# Redesigning a minibinder against a Gemmata carboxypeptidase regulatory-like domain-containing protein

Target sequence: MTTGFPARKLSGAVFVVLCLVAGCSSQKPTASVSGTVSYNGKPQTVGSINLISDTGSGGQAILSENGAFKIEGPLDATEYKVFLQPPVPGQLPPGTKQPPAAKFNLPPKFQQPNSSGVRITLKQGTNDGVVIELKD

Starting binder: SEELKRRVQAPGILQSLFRAANKARFFYEEAEDGEEKELLKKMYDALQEAVMAYLELYQRLMQQ

The predicted pose of the binder on its target:
């Protein structure tokens, strides 16, 4: 007389249920990005960088020294059009070291999402070291 | 309209919309299921529509 058959089947069912519960995740994909922007090989240190998706999600960062930027998110993990805007002399956020707008000589095509020709794709999590080069 | 064009081109409007949308999304993802979470999602969706409308206006003024 063996009593192992019923216990074996019951053990299998319990393991399957536990695996299903442990596998449930409600977390949504979010992204952050950091990187640099250059124009014709020179760091772009004036203005803001903007990312815009096809649905209107995105973010903005003010460019800092060496053309660096960071957008902590939450951003969608999707494709973004990239464009720059000039600085606003009378509306600088606290801690902003952005130069006056007169030093923003970027061609108009890079100042609009549909004409910039620059796109990046963000994956879920941290997207570091993104290099954005704007060339005439 | 050069003054309108200059004011729309300044980054203040887009910056404010992105900041509001990011806050709405951040709180939406923290919220427990219920009416408050639904309102935060509604806010986020509306702010995305506002961004798209702003960008359409901005691009039209840039092309003049």
């Amino acid at each position: 007389m063996t009593t192992g058959f019923p216990a074996r089947k019951l053990s299998g069912a319990v393991f399957v249920v536990l695996c299903l519960v442990a596998g449930c995740s409600s977390q949504k994909p979010t992204a952050s990005v950091s990187g640099t922007v250059s124009y014709n090989g020179k760091p772009q240190t004036v203005g803001s960088i903007n990312l815009i998706s096809d649905t209107g999600s995105g973010g903005q960062a003010i460019l800092s020294e060496n053309g660096a930027f960071k957008i902590e998110g939450p951003l969608d993990a999707t494709e973004y059009k990239v464009f720059l805007q000039p600085p606003v002399p009378g509306q600088l956020p606290p801690g902003t070291k952005q130069p006056p707008a007169a030093k923003f000589n970027l061609p108009p095509k890079f100042q609009q999402p549909n004409s910039s020709g620059v796109r990046i794709t963000l994956k879920q999590g941290t997207n570091d070291g993104v290099v954005i080069e704007l060339k005439d | 309209s050069e003054e309108l064009k200059r004011r729309v081109q300044a980054p203040g409007i887009l910056q404010s919309l992105f900041r509001a949308a990011n806050k709405a999304r951040f709180f939406y993802e923290e919220a427990e299921d219920g009416e408050e979470k639904e309102l935060l999602k509604k806010m986020y969706d509306a702010l995305q529509e506002a961004v798209m409308a702003y960008l359409e206006l901005y691009q039209r003024l840039m092309q003049q």

Every structure and outcome here was computed, and none was measured in a laboratory.

## Y28→A

The predicted verdict on Y28→A was that it was inconsequential. In the binder's second helix, Y28 had only grazed the target's K28, and alanine made no lasting contact. The ring apparently contributed little, and the starting binder remained the template.

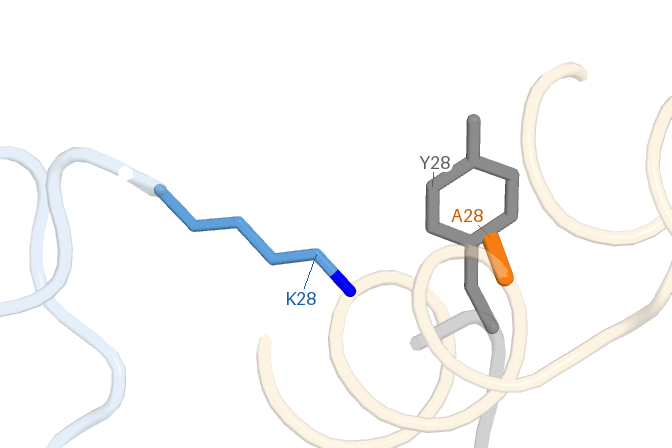
Y28→A near the target's K28, with the old side chain gray, the new one orange and target residues blue. Only one of the repeated predictions is pictured each time, with dashes for its possible hydrogen bonds; the text follows the consensus of the predictions, so the two can differ.

## V51→H

Introduced into this binder, V51→H was a major setback for predicted binding. V51, in the third helix, had rested against the target's G56, and the mutant could not be placed reliably on the target. Glycine lets a partner approach closely, probably leaving little room for a polar ring. Valine stayed.

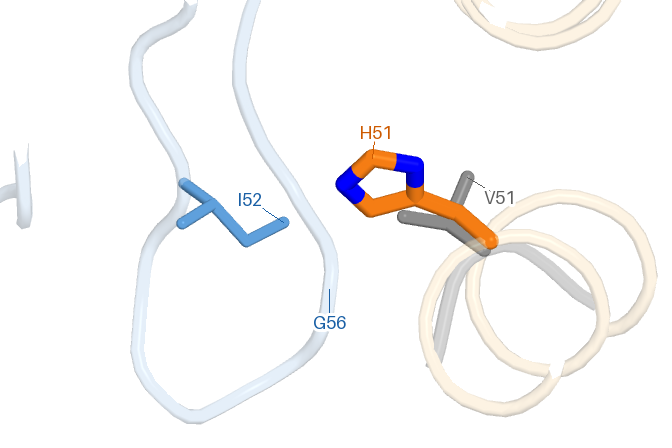
V51→H overlaid on the earlier pose, beside the target's I52 and G56.

## N22→D + R25→E + Y44→L

This mutant was expected to bind far more weakly than the template. The binder's N22 and R25 had both leaned on the target's P74, with R25 also forming a salt bridge to its D76, while the binder's Y44 was peripheral. No dependable pose emerged. Two new acids near an aspartate suggested repulsion, although no replacement was tested alone. All were discarded.

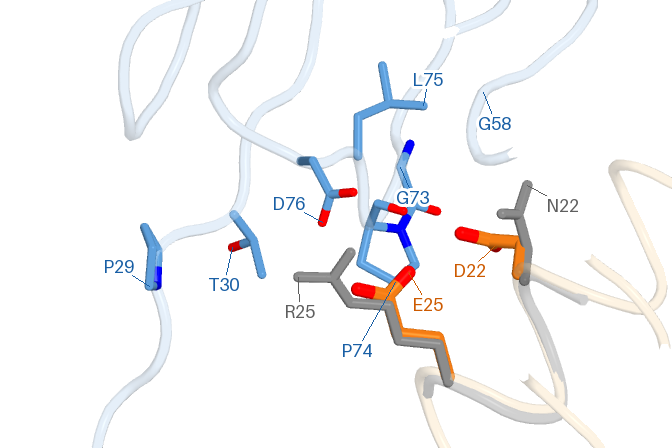
R25→E and N22→D overlaid on the earlier pose, near the target's G58, P74 and D76.

## L55→F

Given L55→F, the binder was predicted to bind much worse. Phenylalanine still met the target's I52 and F83, as leucine had. Elsewhere along the third helix, however, Q48 lost its hydrogen bonds to the target's T55 and S57, and Q59 left the target's P113. The larger side chain may have levered the helix away, and leucine was retained.

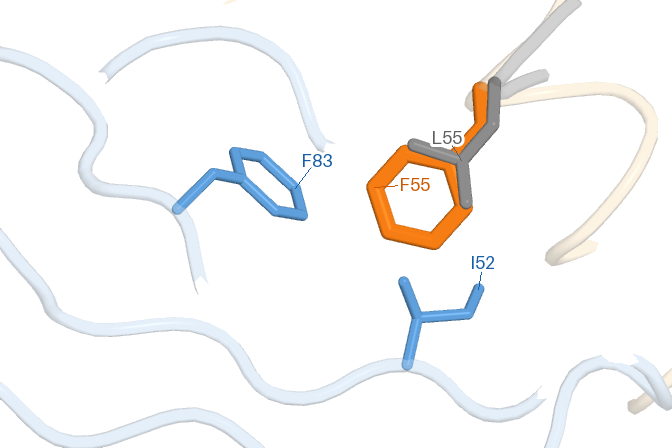
L55→F with the target's I52 and F83.

## A10→L + V51→Q

What A10→L + V51→Q did to predicted binding was weaken it. In the first helix, leucine lost alanine's contact with the target's V88, while in the third, glutamine still reached the target's G56. The binder's V8 gained the target's P89, but its L14 left the target's N50 and its Q48 lost a hydrogen bond to the target's S57. Either enlargement could have shifted the fit, and neither was kept.

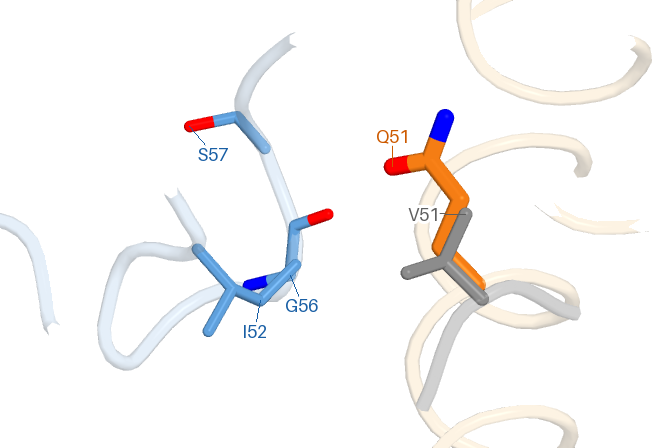
V51→Q beside the target's I52, G56 and S57.

## L14→E + Q48→E + Y58→I

The computed verdict on this mutant was strongly detrimental. The binder's L14 had lain against the target's N50, its Q48 had hydrogen-bonded to the target's T55 and S57, and its Y58 had engaged the target's Q85 and Q111. With all three changed, the pose became unreliable. Glutamate ordinarily cannot donate side-chain hydrogen bonds, and isoleucine lacks tyrosine's reach, but blame could not be apportioned. The template stood.

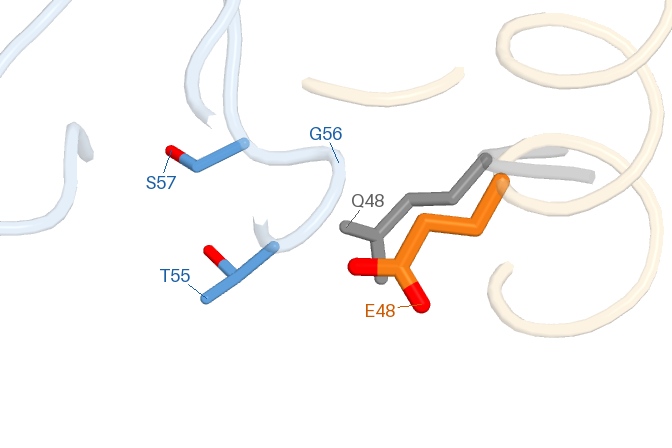
Q48→E with the target's T55, G56 and S57.

## F18→Y + L55→E

Introduced together, F18→Y + L55→E were a severe setback for modelled binding. The binder's F18 had covered the target's I52 and G58 through Q60, while its L55 shared that isoleucine. The mutant found no convincing placement. Burying a hydroxyl or a charge costs favorable interactions with water, so either replacement might have been responsible. Both were dropped.

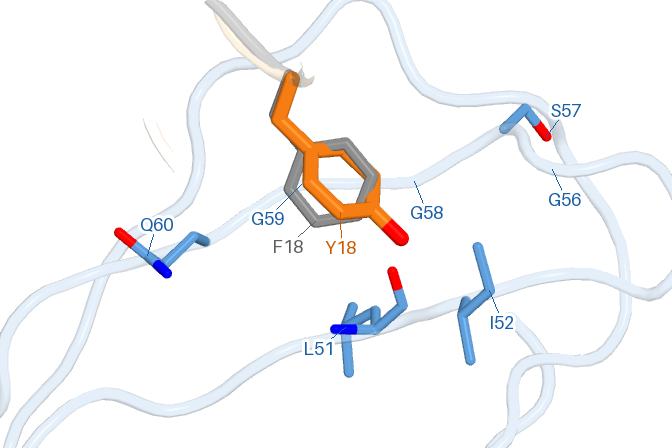
F18→Y overlaid on the earlier pose, with the target's I52, G58, G59 and Q60.

## Y58→F

The Y58→F mutant was expected to bind more weakly than the template. Without its hydroxyl, this third-helix ring lost the hydrogen bond to the target's Q111 backbone and traded contact with the target's Q85 for Q112. The binder's L55 gained a contact, but its L14, Y54 and Q59 each lost one. The hydroxyl seemed to help position the helix, and tyrosine stayed.

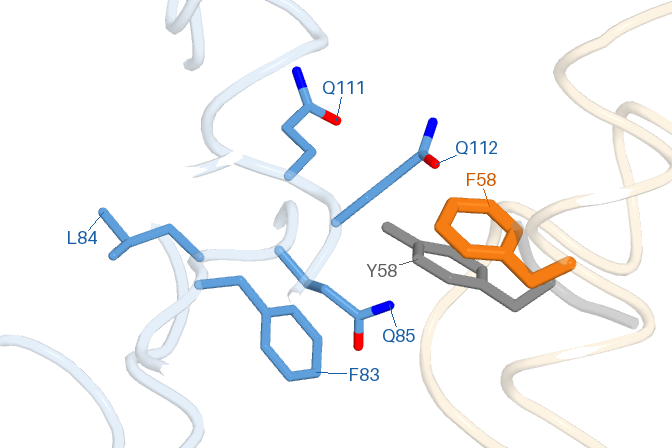
Y58→F among the target's F83, Q85, Q111 and Q112.

## Q15→G

Given Q15→G, the binder was predicted to bind better. Both residues at this second-helix position only brushed the target's Q60, but the binder's N22 now hydrogen-bonded to the backbone of the target's G58. Glycine usually destabilizes helices, yet removing the side chain may have let this one settle closer to the target's strand. The mutant became the template.

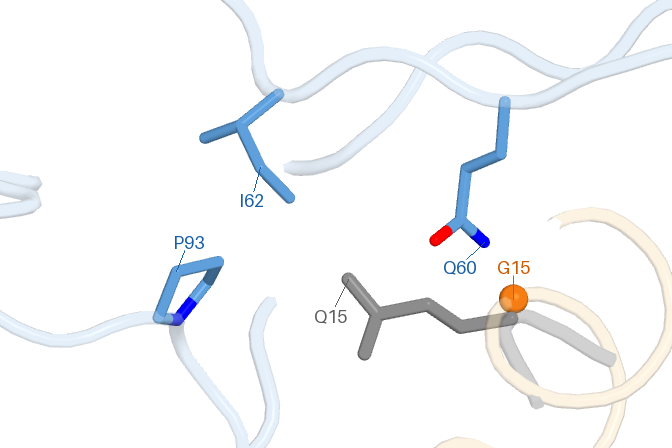
Q15→G near the target's Q60, I62 and P93.

## E29→D + Q63→N

What E29→D + Q63→N did to predicted binding was strengthen it. The binder's position 29 remained marginal, exchanging a glancing contact with the target's K28 for one with T30. Near the binder's C-terminus, N63 formed a hydrogen bond to the target's Q112, which Q63 had merely skimmed. The shorter amide offered a plausible explanation, but it was not tested separately. Both replacements entered the template.

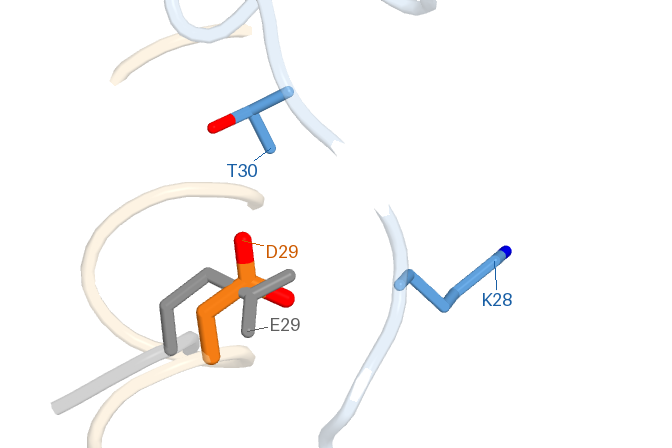
E29→D near the target's K28 and T30.

## S16→R + Q48→R + M52→K

The predicted verdict on this mutant was beneficial. The binder's R16 just reached the target's Q91, where serine had made no lasting contact. R48 hydrogen-bonded to the target's T55 backbone and still lay along its G56 and S57, though without glutamine's bond to S57. K52 preserved methionine's contacts with the target's T55 and G56.

Farther along, the binder's Q59 gained contacts with the target's Q112 and N114, including a backbone hydrogen bond to the latter. The binder's V51 loosened from the target's G56, and its Y54 lost a hydrogen bond to the target's Q85. Added positive charge may have suited the loop carrying the target's D54, although no new salt bridge appeared. All three replacements joined the template.

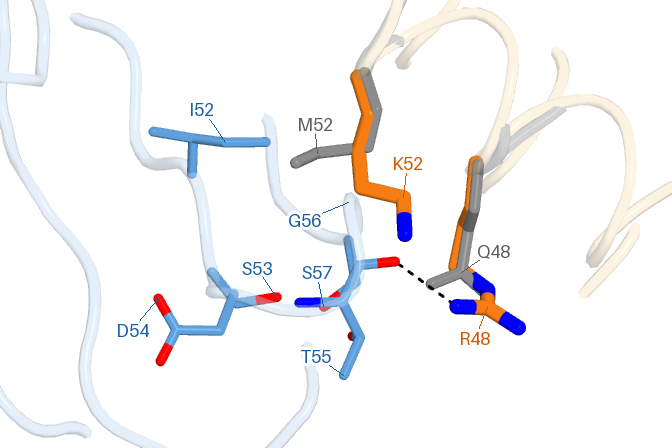
Q48→R and M52→K along the target's D54, T55, G56 and S57.

## Q59→E

Introduced into this template, Q59→E was a neutral change for predicted binding. Glutamate kept the contacts with the target's Q112, P113 and N114, including both hydrogen bonds to N114. Accepting hydrogen bonds, which either side chain can do, was apparently enough here. The template kept glutamine.

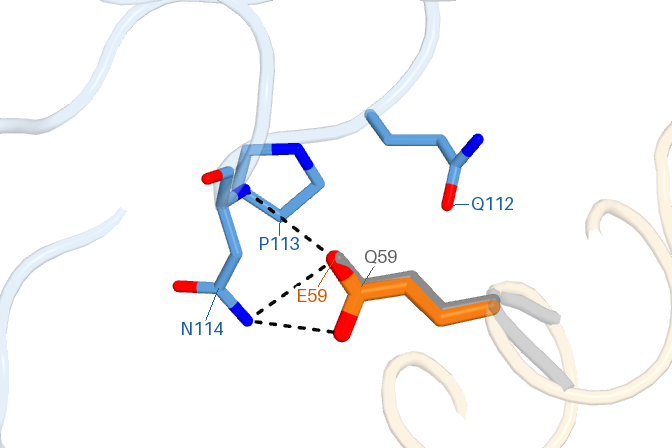
Q59→E with the target's Q112, P113 and N114, the old binder overlaid on the new pose.

## L55→I

The L55→I mutant was expected to bind about as tightly as the template. Isoleucine held on to the target's I52 and F83 and also touched its P113. Unlike phenylalanine, it matched leucine in volume, which probably explained the tolerance. The extra contact brought no evident gain, so leucine remained.

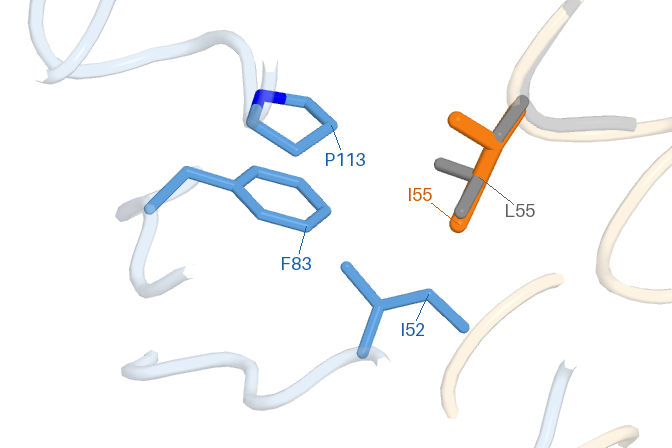
L55→I among the target's I52, F83 and P113.

## V51→I + Q59→E

Given V51→I + Q59→E, the binder was predicted to bind much as before. Like valine in this template, I51 only grazed the target's I52 and G56, while E59 again preserved glutamine's contacts. The binder's position 51 evidently had room for a slightly larger aliphatic group. Neither replacement was adopted.

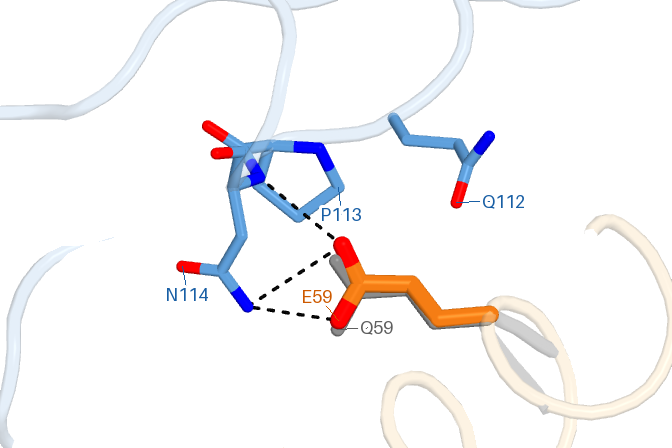
Q59→E beside the target's Q112, P113 and N114.

## K52→L

What K52→L did to predicted binding was leave it essentially as it was. Leucine lay against the target's T55 and G56, just as lysine and methionine had. This suggested that the hydrocarbon portion supplied the contact and that lysine's charge was dispensable. The template was unchanged.

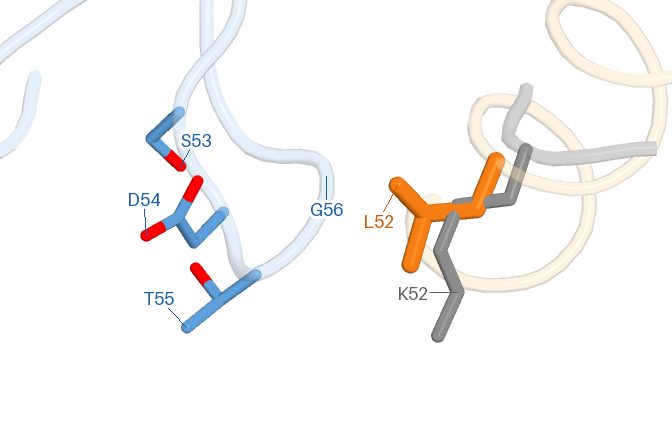
K52→L next to the target's D54, T55 and G56.

## A10→M + L55→W

The computed verdict on A10→M + L55→W was heavily detrimental. Methionine lost alanine's faint contacts with the target's V88 and P89. Tryptophan kept the target's I52 but exchanged its F83 for P113. The binder's V51 regained the target's G56, yet its F18 left the target's Q60, and its Y58 slid from the target's Q85 to Q112, losing the hydrogen bond to Q111. Crowding at the binder's position 55 would fit the phenylalanine result, although methionine may have contributed. Both replacements were rejected.

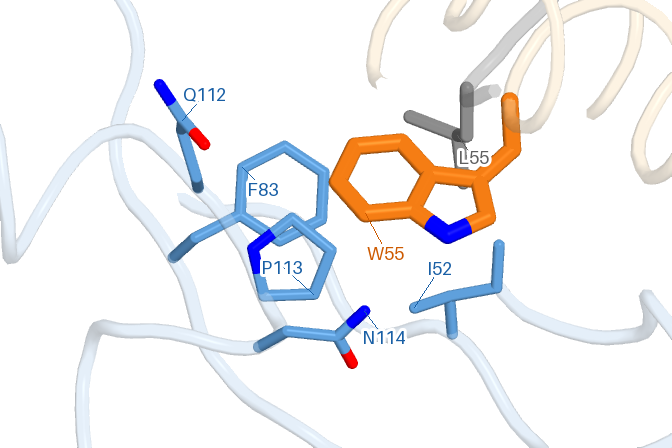
L55→W among the target's I52, F83, Q112, P113 and N114.

## The final design

The best design carried Q15→G + S16→R + E29→D + Q48→R + M52→K + Q63→N. It was predicted to bind far better than the starting binder, with a confidently modelled interface.

Final binder: SEELKRRVQAPGILGRLFRAANKARFFYDEAEDGEEKELLKKMYDALREAVKAYLELYQRLMNQ

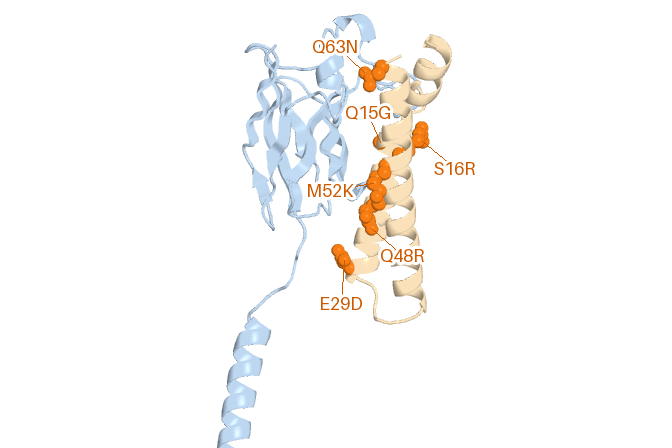
The final complex, with the target pale blue, the binder pale orange and side chains that differ from the start as orange spheres.

## What the predictions favored for this target

The predictions favored a nonpolar core of binder residues L14, F18 and L55 over the target's strands around N50, I52 and F83. The binder's position 55 suited leucine or isoleucine, and its position 51 valine or isoleucine. Glycine was preferred to glutamine at its position 15.

Polar anchors surrounded that core. The binder's N22 and R48 hydrogen-bonded to the target's backbone at G58 and T55, respectively, and its R25 paired with the target's D76, with the binder's F26 resting on the target's P74. The binder's position 52 accepted either lysine or leucine. Along the target's Q111 to N114 stretch, the models favored a binder with tyrosine at 58 and glutamine or glutamate at 59, accompanied by M62 and N63.

The clearest binder changes to avoid were phenylalanine at 55, histidine at 51 and loss of the Y58 hydroxyl. Acids at 14, 22, 25, 48 or 55, tyrosine at 18, tryptophan at 55, glutamine at 51 and larger residues at 10 also accompanied weaker predicted binding, but only in combinations, so their individual costs remained uncertain.